Mutating a minibinder against a Paenibacillus TetR-like protein

The target was a TetR-like C-terminal domain-containing protein from Paenibacillus.

Target sequence: MRATYANRRVRPFDSAFYSIQTPDASPLLSHLGYSPASTFVRMYEHIGNNRETYQVMLKGVPGFGWRVLEVIKMSCYEGISALQPDTEQYRVSKDFFITYAAGAHLAIIVSWLENDLPYTPAYMAEQLTNVMGLGLYKAAGVQLVQQEQETN

Starting minibinder: MRRRRRSGVKYSRETKEDFLEGAILFAKKLKAQAEEKLKKDPNDEQGKKMMKQYKSLRSSIEKLEEALENGDEDEADEYADEVMDRMLYGE

Predicted complex (target, then binder):
Amino acid sequence: MRATYANRRVRPFDSAFYSIQTPDASPLLSHLGYSPASTFVRMYEHIGNNRETYQVMLKGVPGFGWRVLEVIKMSCYEGISALQPDTEQYRVSKDFFITYAAGAHLAIIVSWLENDLPYTPAYMAEQLTNVMGLGLYKAAGVQLVQQEQETN
Amino acid sequence: MRRRRRSGVKYSRETKEDFLEGAILFAKKLKAQAEEKLKKDPNDEQGKKMMKQYKSLRSSIEKLEEALENGDEDEADEYADEVMDRMLYGE
Repeated sequence: MRATYANRRVRPFDSAFYSIQTPDASPLLSHLGYSPASTFVRMYEHIGNNRETYQVMLKGVPGFGWRVLEVIKMSCYEGISALQPDTEQYRVSKDFFITYAAGAHLAIIVSWLENDLPYTPAYMAEQLTNVMGLGLYKAAGVQLVQQEQETN
Repeated sequence: MRRRRRSGVKYSRETKEDFLEGAILFAKKLKAQAEEKLKKDPNDEQGKKMMKQYKSLRSSIEKLEEALENGDEDEADEYADEVMDRMLYGE
């Protein structure tokens, strides 16, 4: 399974992503290999620009969603590998992280399409960047405390 | 999950027709985007790759359409998988 991600000769969505590549995708962070917002913006711009296709395919073609998930997993693998090249720093299984992140993206994409694109691709990418960077509870504004409160 | 030589998936005719519709929409958009890039710069590498993908996809779409017209459901299942691969992976 992991070797499949690393050994792919052809990147999924290569041609589809060319049309949504932003020229201002944080040039400094791109030099360092870090640009999570631009990656998500490109994905959401592509899907939004091909909304009708994705709506038809997701509704009418069994298994299409799973193929899209595979594509997102490859994108998540490339993104996290660039952000964290040191495998010893991972606090959860890398494979578990990739599957979780890709699944969240797919579910959000489905919801976004079903609601007639109520937000821009940039807004979608910003929201998901915040959730992925903070974690679900911090992104929701929930304070997680591992120590007992002395006042309570 | 994806097997390069195996197509074991059977689709209803209605599913294959929906898939054809979506693939045609995708191909039209891809062609228009490739043409826009190549109009700006005929040597744009991204535009060239998109046009190559479009031509490959168009060929597979035509084969799927012909298989459906001929009522060859097994052939149509195989071309549906080929079209999907060319849409998602650019091959």

Every structure described here, like every gain, loss or tie, came from computation and was not measured.

The first candidate carried L88M and Y89F in binder helix 3, and the calculation disfavored it. Both mutations kept hydrophobic side chains, but neither the starting design nor the candidate had a reliable placement on the target, so contacts could not explain the result.

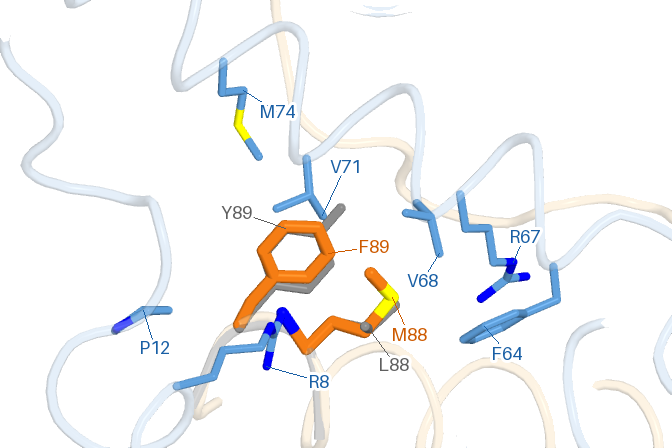
L88M and Y89F, with old side chains in gray, new ones in orange, and target residues including Phe64, Arg67 and Val71 in blue. Only one of the repeated predictions is pictured each time, with dashes for its possible hydrogen bonds; the description keeps to bonds found in a majority of the models.

Combining D18P in helix 1 with M87E and L88Q in helix 3 gave a candidate inferior by the score. The binding mode remained uncertain. Proline tends to disrupt helices, and the other mutations made hydrophobic positions polar, so several causes were plausible.

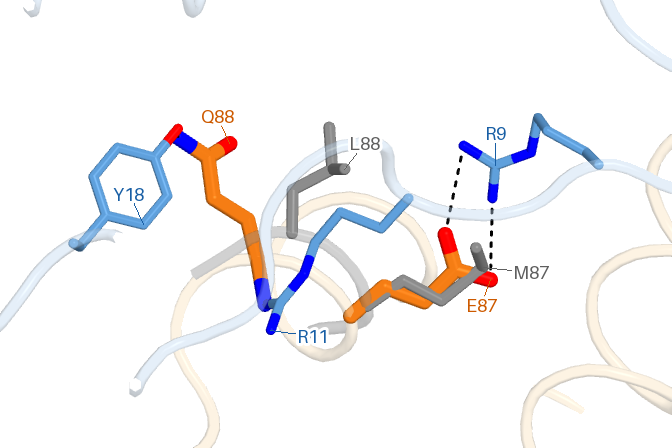
L88Q and M87E near target Arg9, Arg11 and Tyr18, with the old binder overlaid on the new pose.

Q53I, alone in helix 2, was also disfavored. Trading an amide for a branched hydrocarbon produced no convincing docking arrangement.

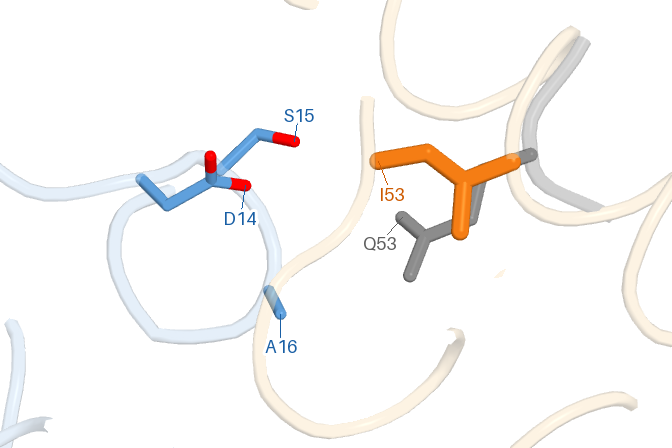
Q53I with target Asp14, Ser15 and Ala16.

Next came K29F in helix 1 and D81Q in helix 3, a pair that proved inferior by the score. Two charges were removed, but there were still no trustworthy contacts to interpret.

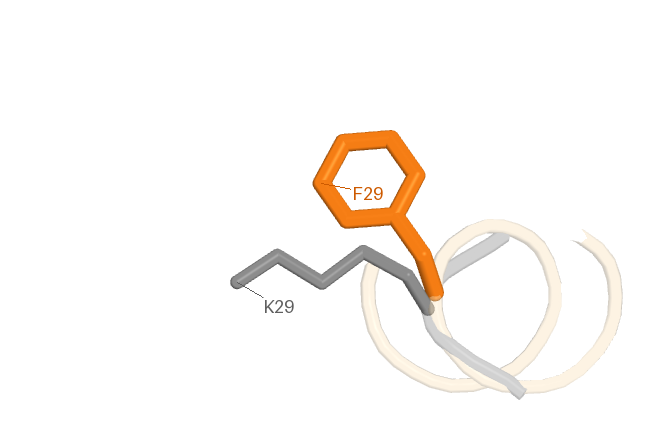
K29F, with the old binder overlaid on the new pose and no target residue near enough to draw.

G22Q, Q46W and M84R, one in each helix, were disfavored by the calculation. The binder's position again went unresolved, and the starting design remained the parent.

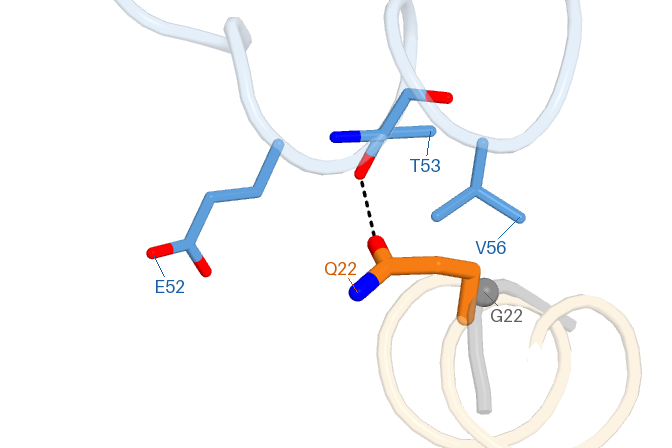
G22Q beside target Glu52, Thr53 and Val56, with the old binder overlaid on the new pose.

With D18T in helix 1, K49L in helix 2 and E91D at the C-terminus, the modelled interface improved. A credible binding mode appeared for the first time. Binder Thr18 rested against target Gly60, binder Asp91 formed a salt bridge with target Arg9, and binder Leu49 had no consistent partner. Removing a charge beside the nonpolar stretch around target Gly60 may have helped, although no mutation was tested alone. All three passed into the new parent.

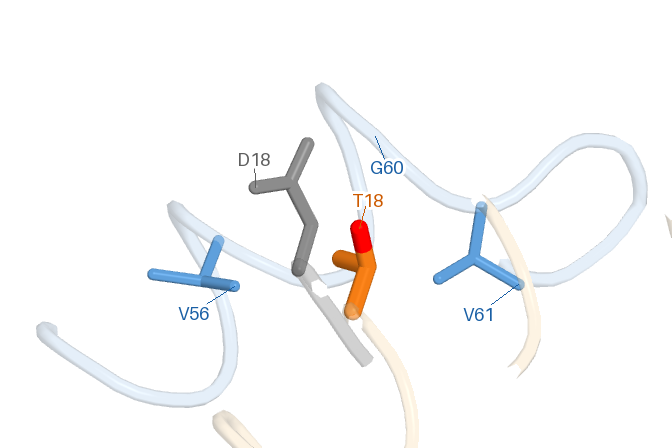
D18T with target Val56, Gly60 and Val61.

Q33S in helix 1 and L88W in helix 3 made the modelled interface deteriorate. Binder Leu88 had lain against target Phe64 and Arg67, whereas tryptophan reached target Phe13, Tyr54, Phe64, Val68 and Val71. Binder position 33 merely exchanged a glancing contact with target Asn49 for one with Ser19. The binder moved, bringing its Thr18 and Glu21 against target Val56, but its Phe26 lost target His46 and its Tyr89 lost target Val71. The bulky indole may have gained its contacts at the expense of the overall fit.

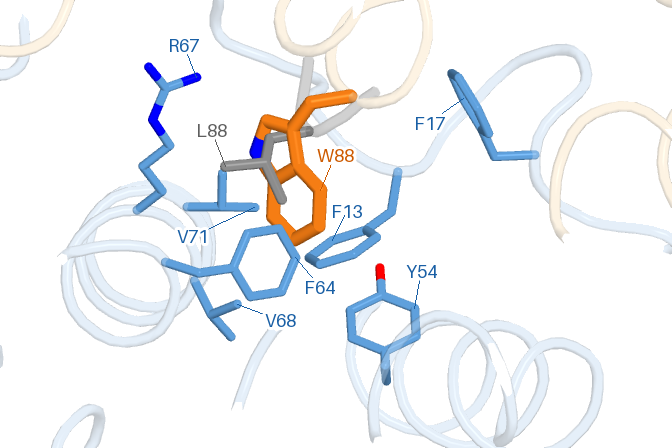
L88W among target Phe13, Tyr54, Phe64, Arg67, Val68 and Val71.

The candidate with L25Y in helix 1 and L49M in helix 2 was inferior by the score. Binder Leu25 had grazed target Thr53, and tyrosine only brushed that residue and Glu52, while binder position 49 stayed unengaged. Binder Thr15 gained packing against target Pro62, but the backbone hydrogen bonds linking binder Gly22 and Phe26 to target Thr53 disappeared. Their loss plausibly outweighed the added packing.

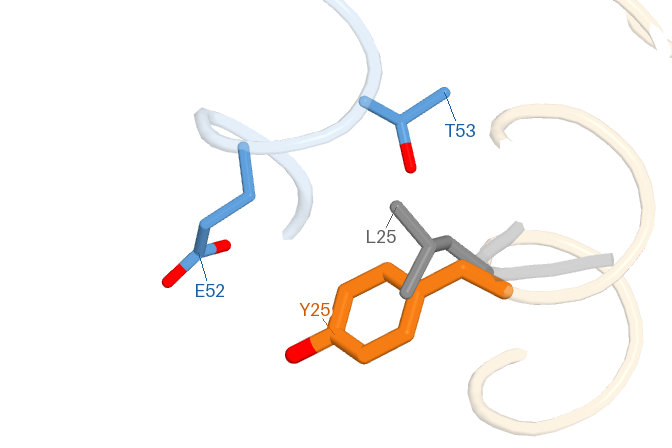
L25Y beside target Glu52 and Thr53.

Y11F in the N-terminal loop, together with D81E in helix 3, was favored by the calculation. Binder Tyr11 had only skimmed target Pro62 and Arg67, while phenylalanine settled against target Val61 and Pro62, a nonpolar surface suited to a ring without a hydroxyl. Binder Asp81 had hardly reached target Arg67, but glutamate, longer by one methylene, formed a salt bridge with it. Either change could have accounted for the gain, and both were carried forward.

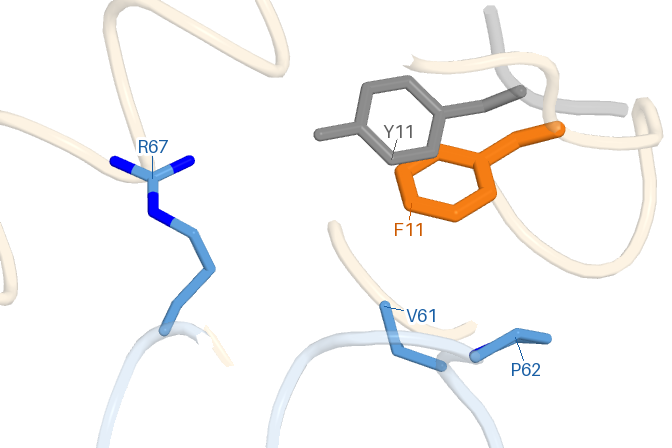
Y11F with target Val61, Pro62 and Arg67.

The single mutation A80I in helix 3 was superior by the score and joined the parent. Neither alanine nor isoleucine made a lasting target contact. The binder repositioned, and its Phe11 even lost packing against target Val61, so the contacts did not explain the gain. The larger side chain might have adjusted how the binder's own helices fitted together.

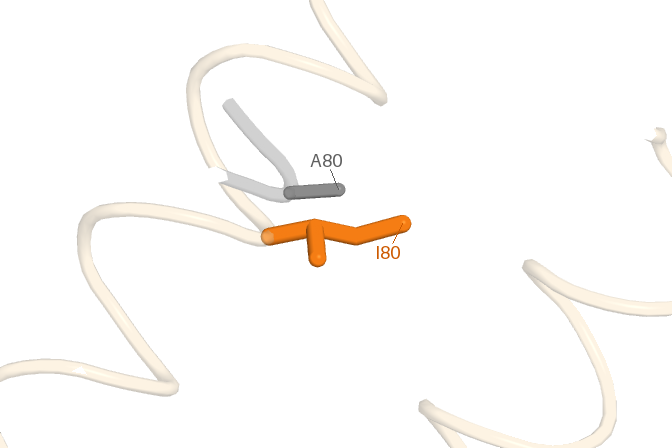
A80I, with no target residue within drawing range.

When F19V and L30Q were made in helix 1, the modelled interface improved again. Binder Val19 retained the phenylalanine's contacts with target Met57 and Val61, and binder position 30 had no regular partner before or after. As the binder shifted, its Thr18 picked up target Val61 and its Met84 picked up target Met57. A smaller hydrophobic residue at 19 may have let both helices sit more snugly on this patch, though its effect was not separated from that of L30Q. This candidate became the parent.

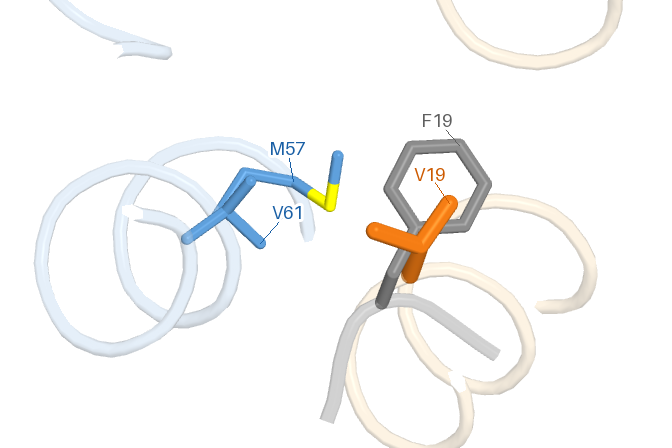
F19V against target Met57 and Val61.

T15V and E17L in helix 1, with E78D in helix 3, left the score essentially unchanged. Binder Val15 kept the threonine's contact with target Val61 and added Pro62, while binder positions 17 and 78 made no persistent target contact in either form. The extra packing brought no net benefit, and the parent was retained.

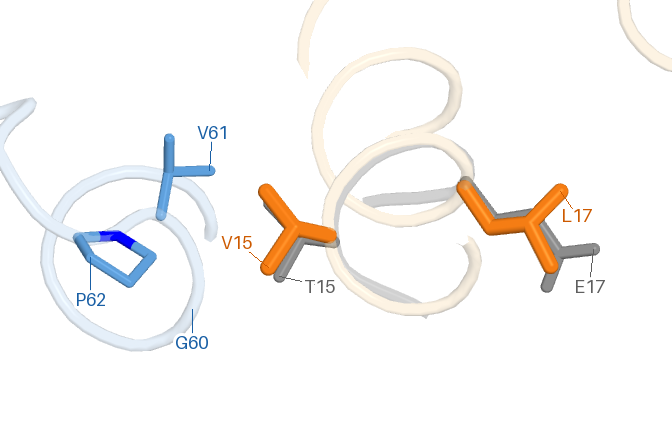
T15V and E17L with target Gly60, Val61 and Pro62.

Y89I at the end of helix 3 and G90L just beyond it were strongly disfavored. Binder Tyr89 had packed against target Val71, but isoleucine made only faint contact with target Phe13 and Asp14. In the altered pose, binder Leu90 took over target Val71. That replacement apparently did not compensate, perhaps because the aromatic ring mattered, or because glycine allowed a backbone conformation that leucine could not easily adopt.

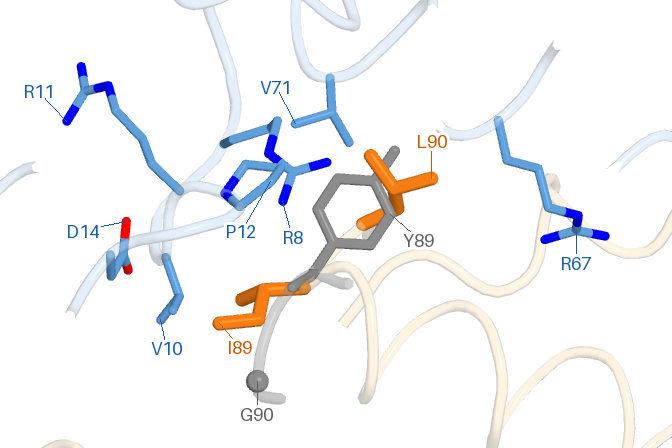
Y89I and G90L with target residues including Pro12, Asp14, Arg67 and Val71.

For G22A in helix 1 and L64G in helix 2, the calculation was about neutral, so the parent stayed. Binder Ala22 preserved the backbone hydrogen bond to target Thr53 and added packing against target Met57, while binder position 64 remained without a stable target contact. However, the binder moved, its Thr18 lost target Gly60 and Val61, and its Phe26 lost the hydrogen bond to target Thr53. Gains and losses may have roughly cancelled.

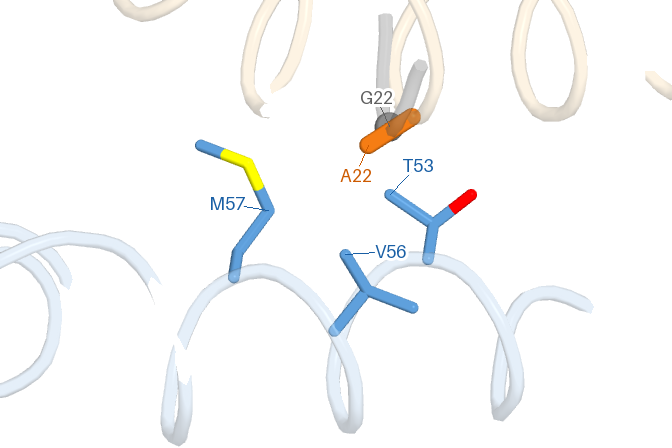
G22A with target Thr53, Val56 and Met57.

T18I and L25F, both in helix 1, were inferior by the score. The pose changed, yet binder position 18 still contacted target Val56, Gly60 and Val61, and binder position 25 still lay against target Glu52. The contacts thus offered no clear explanation. As with L25Y, an aromatic ring at 25 may have fitted poorly, but both candidates carried a second mutation.

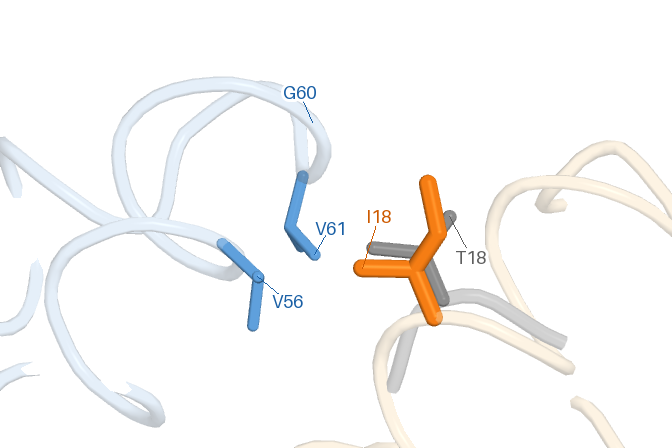
T18I with target Val56, Gly60 and Val61.

With G22A and K29D in helix 1 and Y89F in helix 3, the modelled interface deteriorated sharply. Binder Lys29 had donated a hydrogen bond to the backbone of target Asn49, which the short, acidic aspartate could not replace, and it only grazed target Asn50. Binder Ala22 packed against target Met57, but in the shifted pose binder positions 22 and 26 both lost their hydrogen bonds to target Thr53, and binder Thr18 left target Gly60 and Val61. Binder Phe89 kept the contact with target Val71. Since G22A had been tolerated in another combination, K29D was a reasonable suspect, though the missing tyrosine hydroxyl could also have contributed.

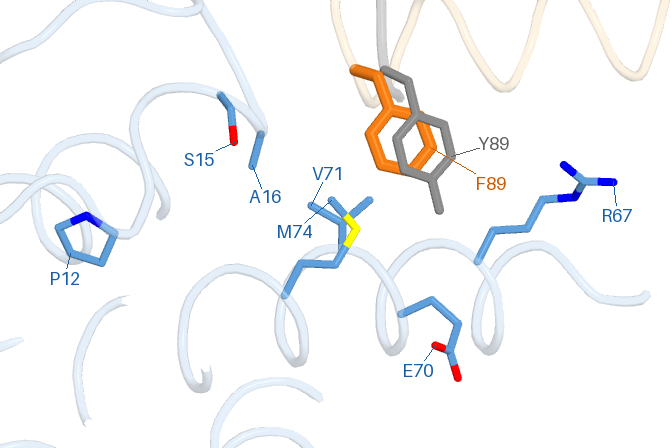
Y89F with target residues including Arg67, Glu70, Val71 and Met74.

The best design overall carried Y11F, D18T, F19V, L30Q, K49L, A80I, D81E and E91D. It was far superior to the start by the score, and its interface was predicted with confidence.

Final sequence: MRRRRRSGVKFSRETKETVLEGAILFAKKQKAQAEEKLKKDPNDEQGKLMMKQYKSLRSSIEKLEEALENGDEDEADEYIEEVMDRMLYGD

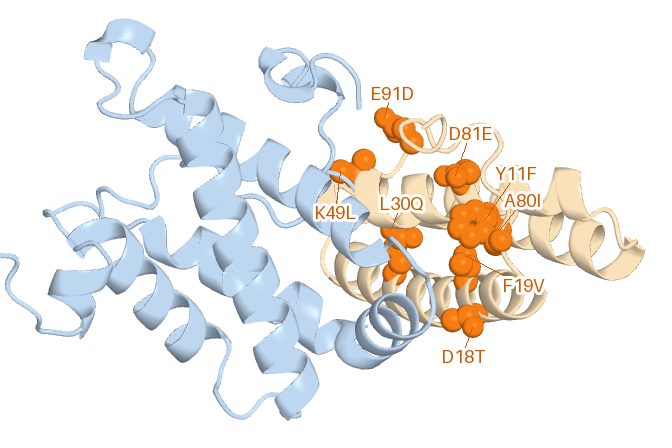
The final complex, with the target in pale blue, the binder in pale orange, and side chains that differ from the start as orange spheres.

Taken together, the predictions favored a binder that covered the target's hydrophobic surface with helices 1 and 3. On helix 1, this meant modest, uncharged side chains, with binder Thr15, Thr18 and Val19 over the patch formed by target Val56, Met57, Gly60 and Val61. Binder Gly22 and Phe26 supplied backbone hydrogen bonds to target Thr53, and that phenylalanine also packed against target His46 and Asn50. Binder Leu25 lay against target Glu52, and binder Lys29 offered a long hydrogen bond donor to the backbone of target Asn49.

On helix 3, the preferred arrangement placed hydrophobic binder Met84, Met87, Leu88 and Tyr89 across target Met57, Phe64, Arg67 and Val71, while acidic binder Glu81 and Asp85 paired with target Arg67. Binder Leu49 added a contact from helix 2 to target Asp14, and isoleucine was favored over alanine at binder position 80 despite having no steady partner on the target.

The predictions argued against tryptophan at binder position 88, aromatics at 25, an acid at 29, and replacing the Tyr89 and Gly90 pair, although each warning came from candidates with several mutations. More generally, added packing was not favored when it came at the cost of the hydrogen bonds to target Thr53.